# Nanobody substitutions against a Pyrobaculum protein

The target was the Pyrobaculum protein annotated as "Conserved within P. aerophilum".

Target sequence: MRKYVILLGIGGVGKTTLVYRLAGIVNPPAPTKRPGIYRVFAKGEWYYILDVPGQYVNDIVDTVSRIIHIFFDRALLVYDLTRADTLYALYEIAEKLCLYHKCLSAAEIWVVGNKRDLAARLGVEHKPDLSKLNAQRYVKISAIYDPLERLMELLP

Starting nanobody, numbered sequentially along its chain: DVQLVESGGGLVQPGGSLRLSCAASGFTFGSYSMGWFRQAPGKEREFIGAIDSSGDGTFYAVSVKGRFTISRDNSKNTLYLQMNSLRPEDTAVYYCAADRDLFNILLDNGDYWGQGTLVTVSS

The predicted pose of the binder on its target:
Amino acid sequence: MRKYVILLGIGGVGKTTLVYRLAGIVNPPAPTKRPGIYRVFAKGEWYYILDVPGQYVNDIVDTVSRIIHIFFDRALLVYDLTRADTLYALYEIAEKLCLYHKCLSAAEIWVVGNKRDLAARLGVEHKPDLSKLNAQRYVKISAIYDPLERLMELLP
Amino acid sequence: DVQLVESGGGLVQPGGSLRLSCAASGFTFGSYSMGWFRQAPGKEREFIGAIDSSGDGTFYAVSVKGRFTISRDNSKNTLYLQMNSLRPEDTAVYYCAADRDLFNILLDNGDYWGQGTLVTVSS
């Protein structure tokens, strides 16, 4: 049985590190403006992760609005725990998607606060309002330092 | 010349099943990702499903997930769409498309397109 995940977040949140850890990619290719599709074996199952690239809100909205009708078992909305602007970018993405066609939807929506290691060091943590994202779960991670088995728990 | 030719369309009752085929020629089929799309009268073209070149990676529109199955046989250069539990709103002309990049199929942006086969779901 195949499971489908879409991965969203603006530049600098560590989304690329997360997807490469899950996919087992050691020497990643240069960044691209197009989404990447990654095949991941985890927990005895195959997962397909659509990684939406983009530095800015409007890049992500443009891409997602064209694929909003594709079925996903889970959406992972990634921000940097230490940077409020990356969290507010998630709110803006969700709001703009609702304004164009349909609000972002998946069977489940999870918010992922990345850079837990840095947040602990700096004593700074921005907590999401899950209702603004229609999200069911909030999880804090370190994409760099958490063991792979913990990161795989983000997959449905 | 590149050709994609859909077949298998027709009239079917609600709740029925239908299998569409897309015969490909003029390119290396096993190197291309494929997709199914549909267009009802007066509506924009709608993504139905996509499949990568190996047949392992499949994606579906929410409207058809669990009812439709995309598959391919690279030895026969043929793409398939099995449609089950058909509804009147599935009535449309169905098109297959090919592109080397699976993501272009997901974005409704294939290099090659068929001419379509009509599916009518009506009692």

Nobody measured binding here; every structure and outcome I describe was computed.

## The binder loops around target I37 and R39

The binder with L102W+L106W was predicted to fall far short of the parent sequence, by which I mean the best design so far. These CDR3 leucines had rested against target I37 and I70, respectively. With two tryptophans, the binder could not be reliably placed, perhaps because the rings were too bulky for that surface.

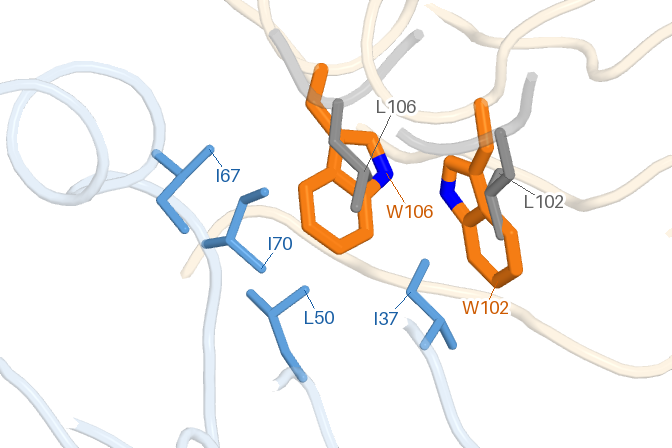
L102W+L106W near target I37 and I70, with old side chains in gray, new ones in orange and target residues in blue. These views use one predicted model apiece and draw its polar contacts as dashes; the text follows the consensus of the predictions, so the two can differ.

Taken as a pair, D56F+G57K in CDR2 appeared to disfavor predicted binding. Binder D56 had formed a salt bridge with target R39, while G57 only grazed target Y48. The variant's placement was uncertain, but removing an acid and adding a lysine beside an arginine plausibly made for a poor charge match.

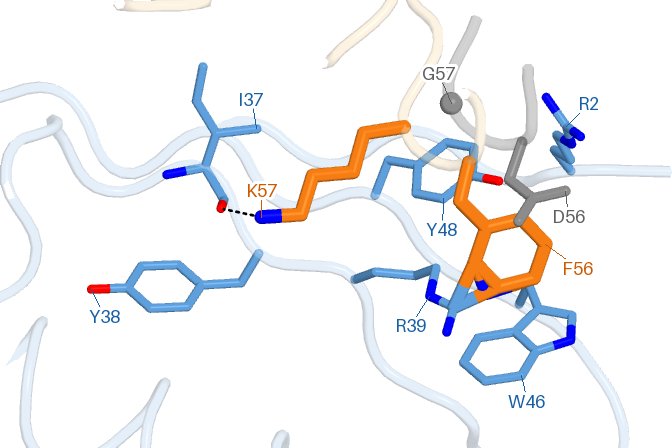
D56F+G57K beside target R2, R39 and Y48.

For the T58V variant, modelled affinity stayed about level, and the parent sequence was kept. Valine lost the threonine's side-chain hydrogen bond to target Y4, preserved the backbone one, and leaned against target R2. Either the hydroxyl mattered little or the new packing made up for it.

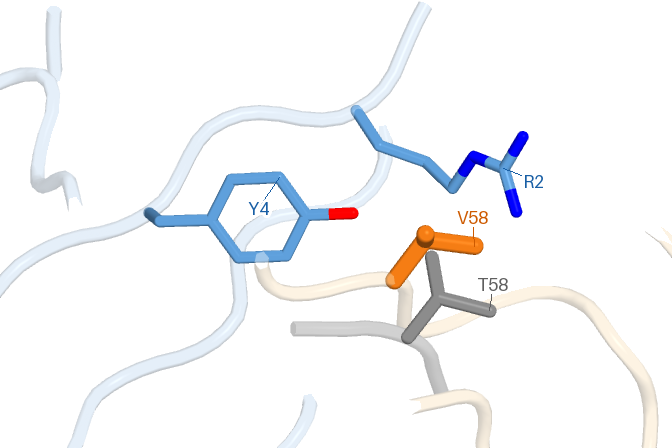
T58V with target R2 and Y4.

## CDR3 and the target loop at R34 and P35

The F103L+L107H variant was a worse predicted binder than the parent sequence. Binder F103 had lain against target P35 and L50, and L107 against target R66. No dependable arrangement emerged with the smaller leucine and more polar histidine, so I could not tell which was responsible.

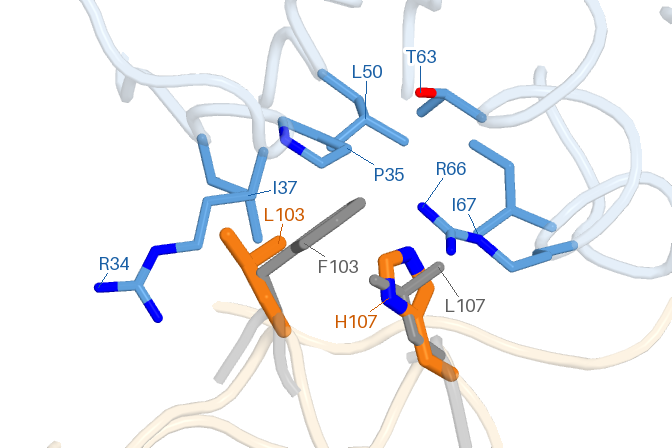
F103L+L107H among target P35, L50 and R66.

The binder with D101G was computed to underperform the parent sequence. This CDR3 aspartate had made a salt bridge with target R34, and without it the binder's position became uncertain. Losing the charge pair was a likely cause, although glycine may also have loosened the loop.

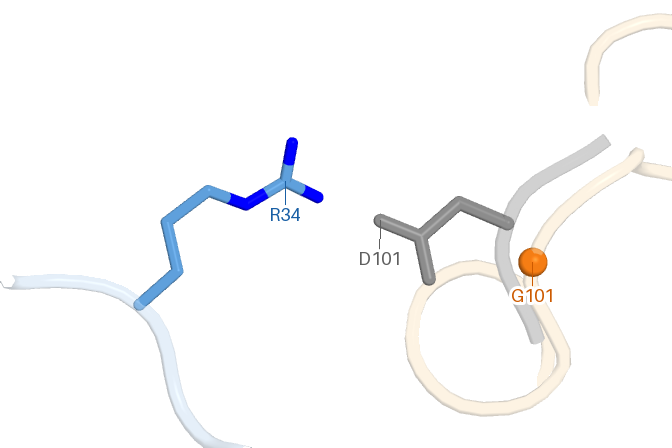
D101G opposite target R34.

Taken together, T58F+F103S appeared to favor binding in the prediction, and this became the parent sequence. In CDR2, F58 traded the side-chain hydrogen bond to target Y4 for packing against target R2, keeping the backbone bond. In CDR3, the small S103 gave up target L50 and only brushed R34, P35 and I37, while binder L107 gained contact with target P35. Serine may have let the loop settle, but the trial did not separate the substitutions.

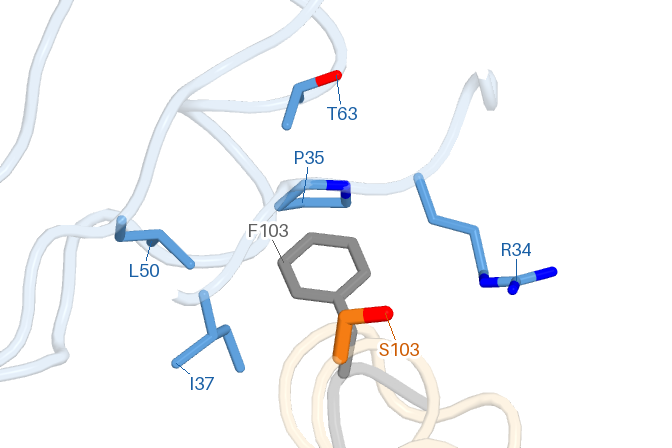
F103S with target R34, P35, I37 and L50.

## The hydrophobic surface at target I70

For the L106V+L107Y variant, predicted affinity fell sharply. Binder L106 had covered target I70, while L107 touched target P35 and R66, with a backbone hydrogen bond to the latter. The variant gave no trustworthy complex. Shortening one leucine while enlarging its neighbour may have spoiled the fit.

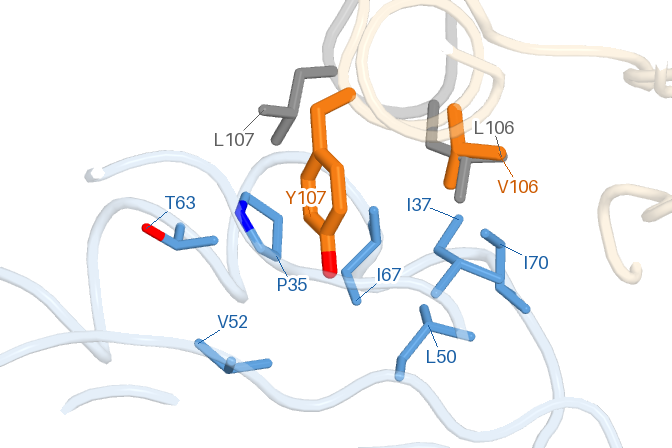
L106V+L107Y near target P35, I67 and I70.

The F59R variant was modelled as a far worse binder than the parent sequence. This CDR2 ring had nestled among target Y4, I37, Y48 and I70, all aromatic or aliphatic. With arginine, no convincing placement emerged, and I inferred that a flexible, charged side chain was a poor replacement in such nonpolar surroundings.

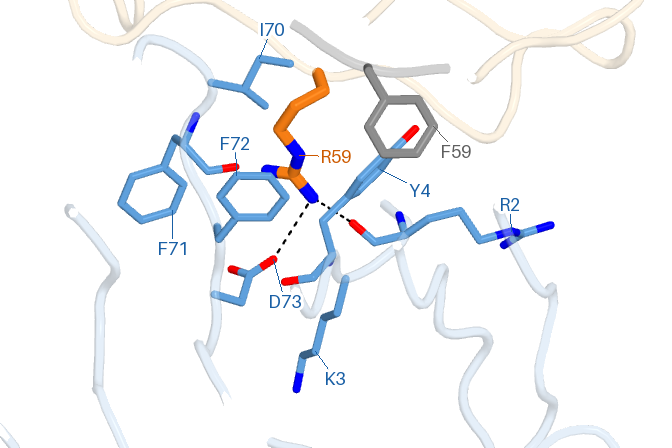
F59R with target R2, Y4, I70 and F72.

## The target strands and the helix at R66

The binder with G57I+N109D was predicted to outbind the parent sequence by a wide margin, and both substitutions were carried forward. Where glycine had scarcely reached target Y48, I57 packed against target I37, R39 and Y48. In CDR3, N109 had lacked a steady partner, whereas D109 formed a salt bridge with target R66. Binder L106 also gained target I37, while D56 lost its backbone hydrogen bond to target R2. The added packing, the charge pair or both could have explained the gain.

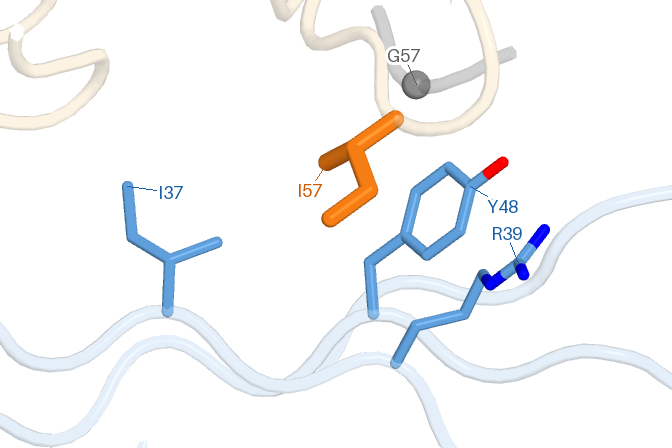
G57I beside target I37, R39 and Y48.

As a pair, I57D+F58W appeared to disfavor computed binding strongly. Yet D57 made salt bridges with target R2 and R39 and a hydrogen bond to Y48, and W58 still lay against target R2. Against that, position 57 lost target I37, binder D56 lost its salt bridge with target R39, and positions 58 and 59 lost target Y48. The new polar contacts apparently did not repay those losses, perhaps because stripping water from a charge is costly.

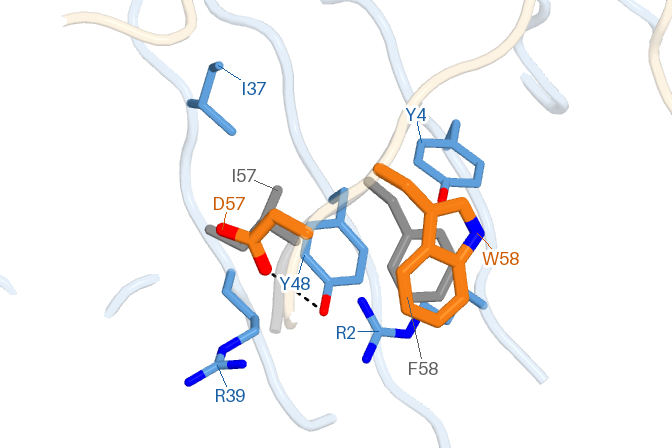
I57D+F58W among target R2, I37, R39 and Y48.

For the S103K+L106V variant, expected affinity dropped steeply. The long lysine lay along target R34, P35 and I37, where serine had touched P35. Valine kept target I70 but no longer reached I37. A positive charge beside target R34 could have hurt, as could the shorter hydrophobic side chain.

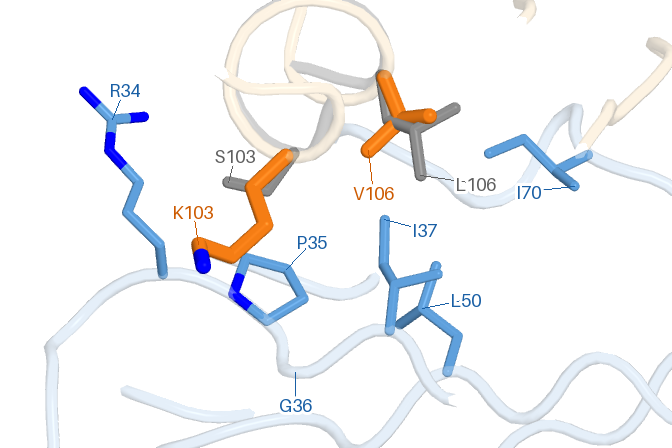
S103K+L106V with target R34, P35, I37 and I70.

The F59Y+D109W variant was predicted to be a worse binder than the parent sequence. Tyrosine held on to target Y4, I37 and I70 but lost Y48, and tryptophan replaced the salt bridge to target R66 with packing alone. That arginine may have preferred an acid, though the hydroxyl added at binder position 59 could also have carried a cost.

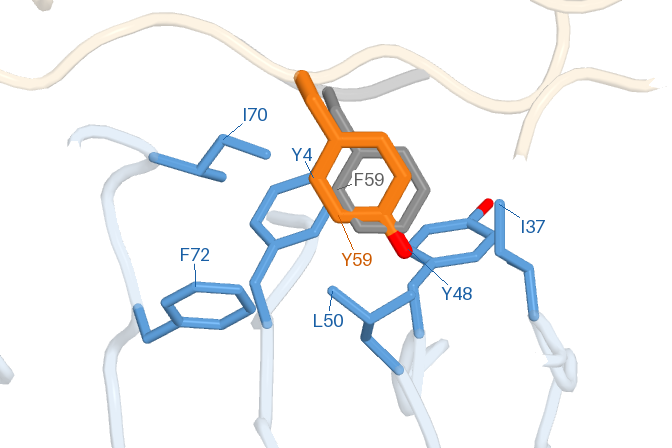
F59Y among target Y4, I37, Y48 and I70.

## The CDR3 stretch near target R66

The binder with L107T roughly matched the parent sequence in predicted binding, and the substitution was not kept. Threonine still touched target P35 but gave up both the packing and the backbone hydrogen bond to target R66. Those particular contacts therefore seemed dispensable.

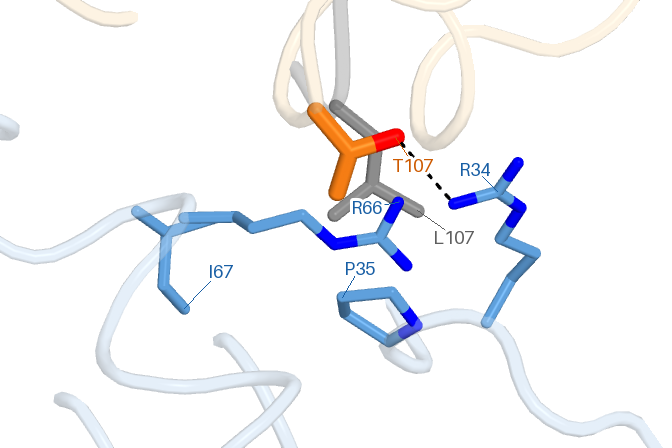
L107T near target P35 and R66.

Taken on its own, D108G appeared to favor modelled binding, and it joined the parent sequence. Neither residue had a steady target contact, and binder L107 even lost its backbone hydrogen bond to target R66. The contacts did not explain this result; glycine may have eased the loop's conformation.

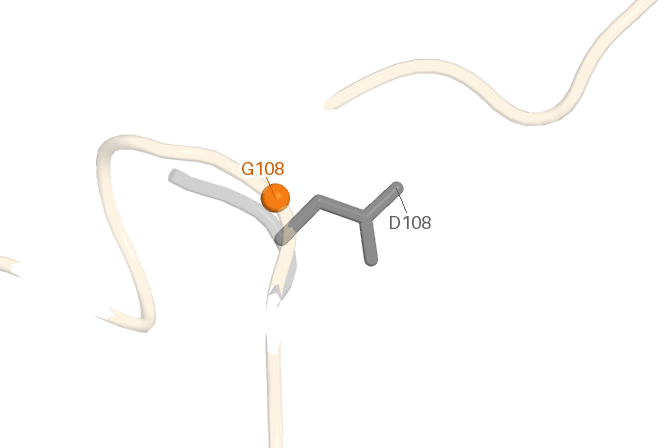
D108G, with no target residue close enough to draw.

For the L106S+L107R variant, computed affinity fell a long way. Binder L106 had spanned target I37 and I70, and L107 had met target P35 and R66. The new contacts could not be established, but serine presumably left hydrophobic surface uncovered, while arginine risked repulsion from target R66.

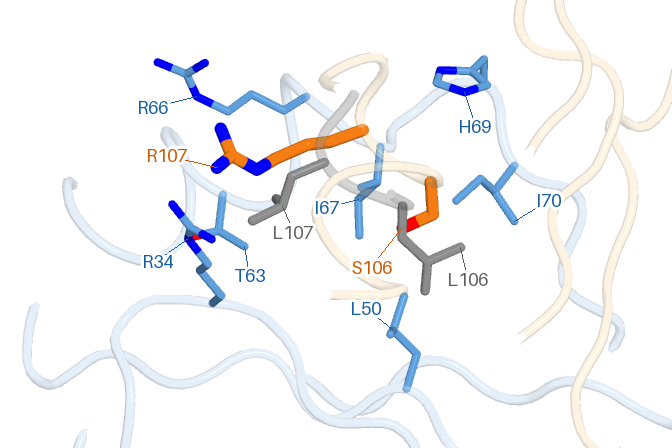
L106S+L107R with target R34, R66 and I70.

## CDR2 beside target R2 and Y48

The D56W+F58V variant was a weaker predicted binder than the parent sequence. Tryptophan still lay against target R39 but could not form the salt bridge. Valine kept the backbone hydrogen bond to target Y4 while losing R2 and Y48. Binder I57 also lost target R39, and F59 lost target Y48, suggesting that the pair loosened the wider CDR2 fit.

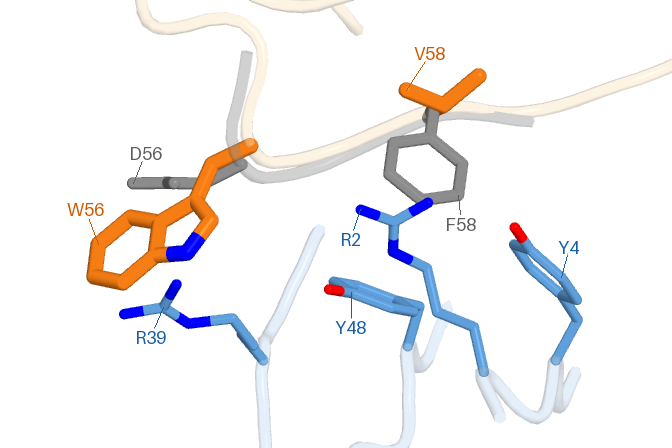
D56W+F58V beside target R2, Y4, R39 and Y48.

## What this target wanted from a binder

The best design in the series carried G57I+T58F+F103S+D108G+N109D. It had a confidently modelled interface and was predicted to bind far better than the start.

Its sequence: DVQLVESGGGLVQPGGSLRLSCAASGFTFGSYSMGWFRQAPGKEREFIGAIDSSGDIFFYAVSVKGRFTISRDNSKNTLYLQMNSLRPEDTAVYYCAADRDLSNILLGDGDYWGQGTLVTVSS

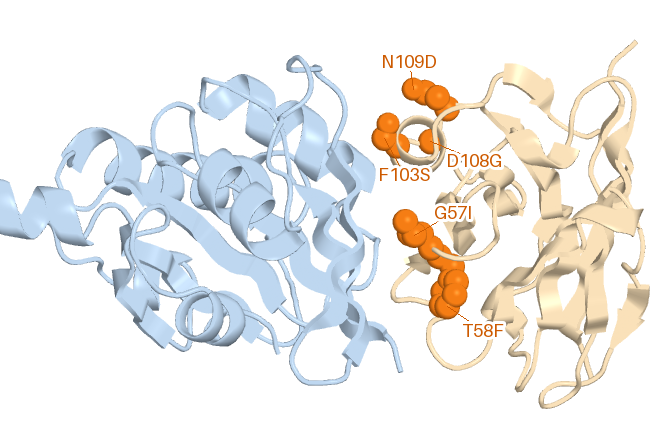
The whole final complex, with the target pale blue, the binder pale orange and side chains that differ from the start as orange spheres.

So, what did the predictions favor? At the centre, they favored hydrophobic side chains over target I37, Y48 and I70: isoleucine at binder position 57, phenylalanine at 59 and leucine at 106, flanked by F58 and L102. Among these, only F59 was replaced on its own. Every variant that changed L106 fared far worse, though always with a second substitution. Framework residues F47, Y60, V62 and K65 held the target loop from H69 to F71 and were never varied.

Around that centre, the predictions favored acids facing arginines: binder D56, D101 and D109 opposite target R39, R34 and R66, respectively, with the cleanest evidence for D101. They also favored glycine at binder position 108, accommodated serine at 103, and accepted leucine or threonine at 107.

They argued against arginine at binder position 59 and glycine at 101. Less certainly, because the substitutions came in pairs, they argued against an acid at 57, any change of size at 106, and positive charges beside the target's arginines.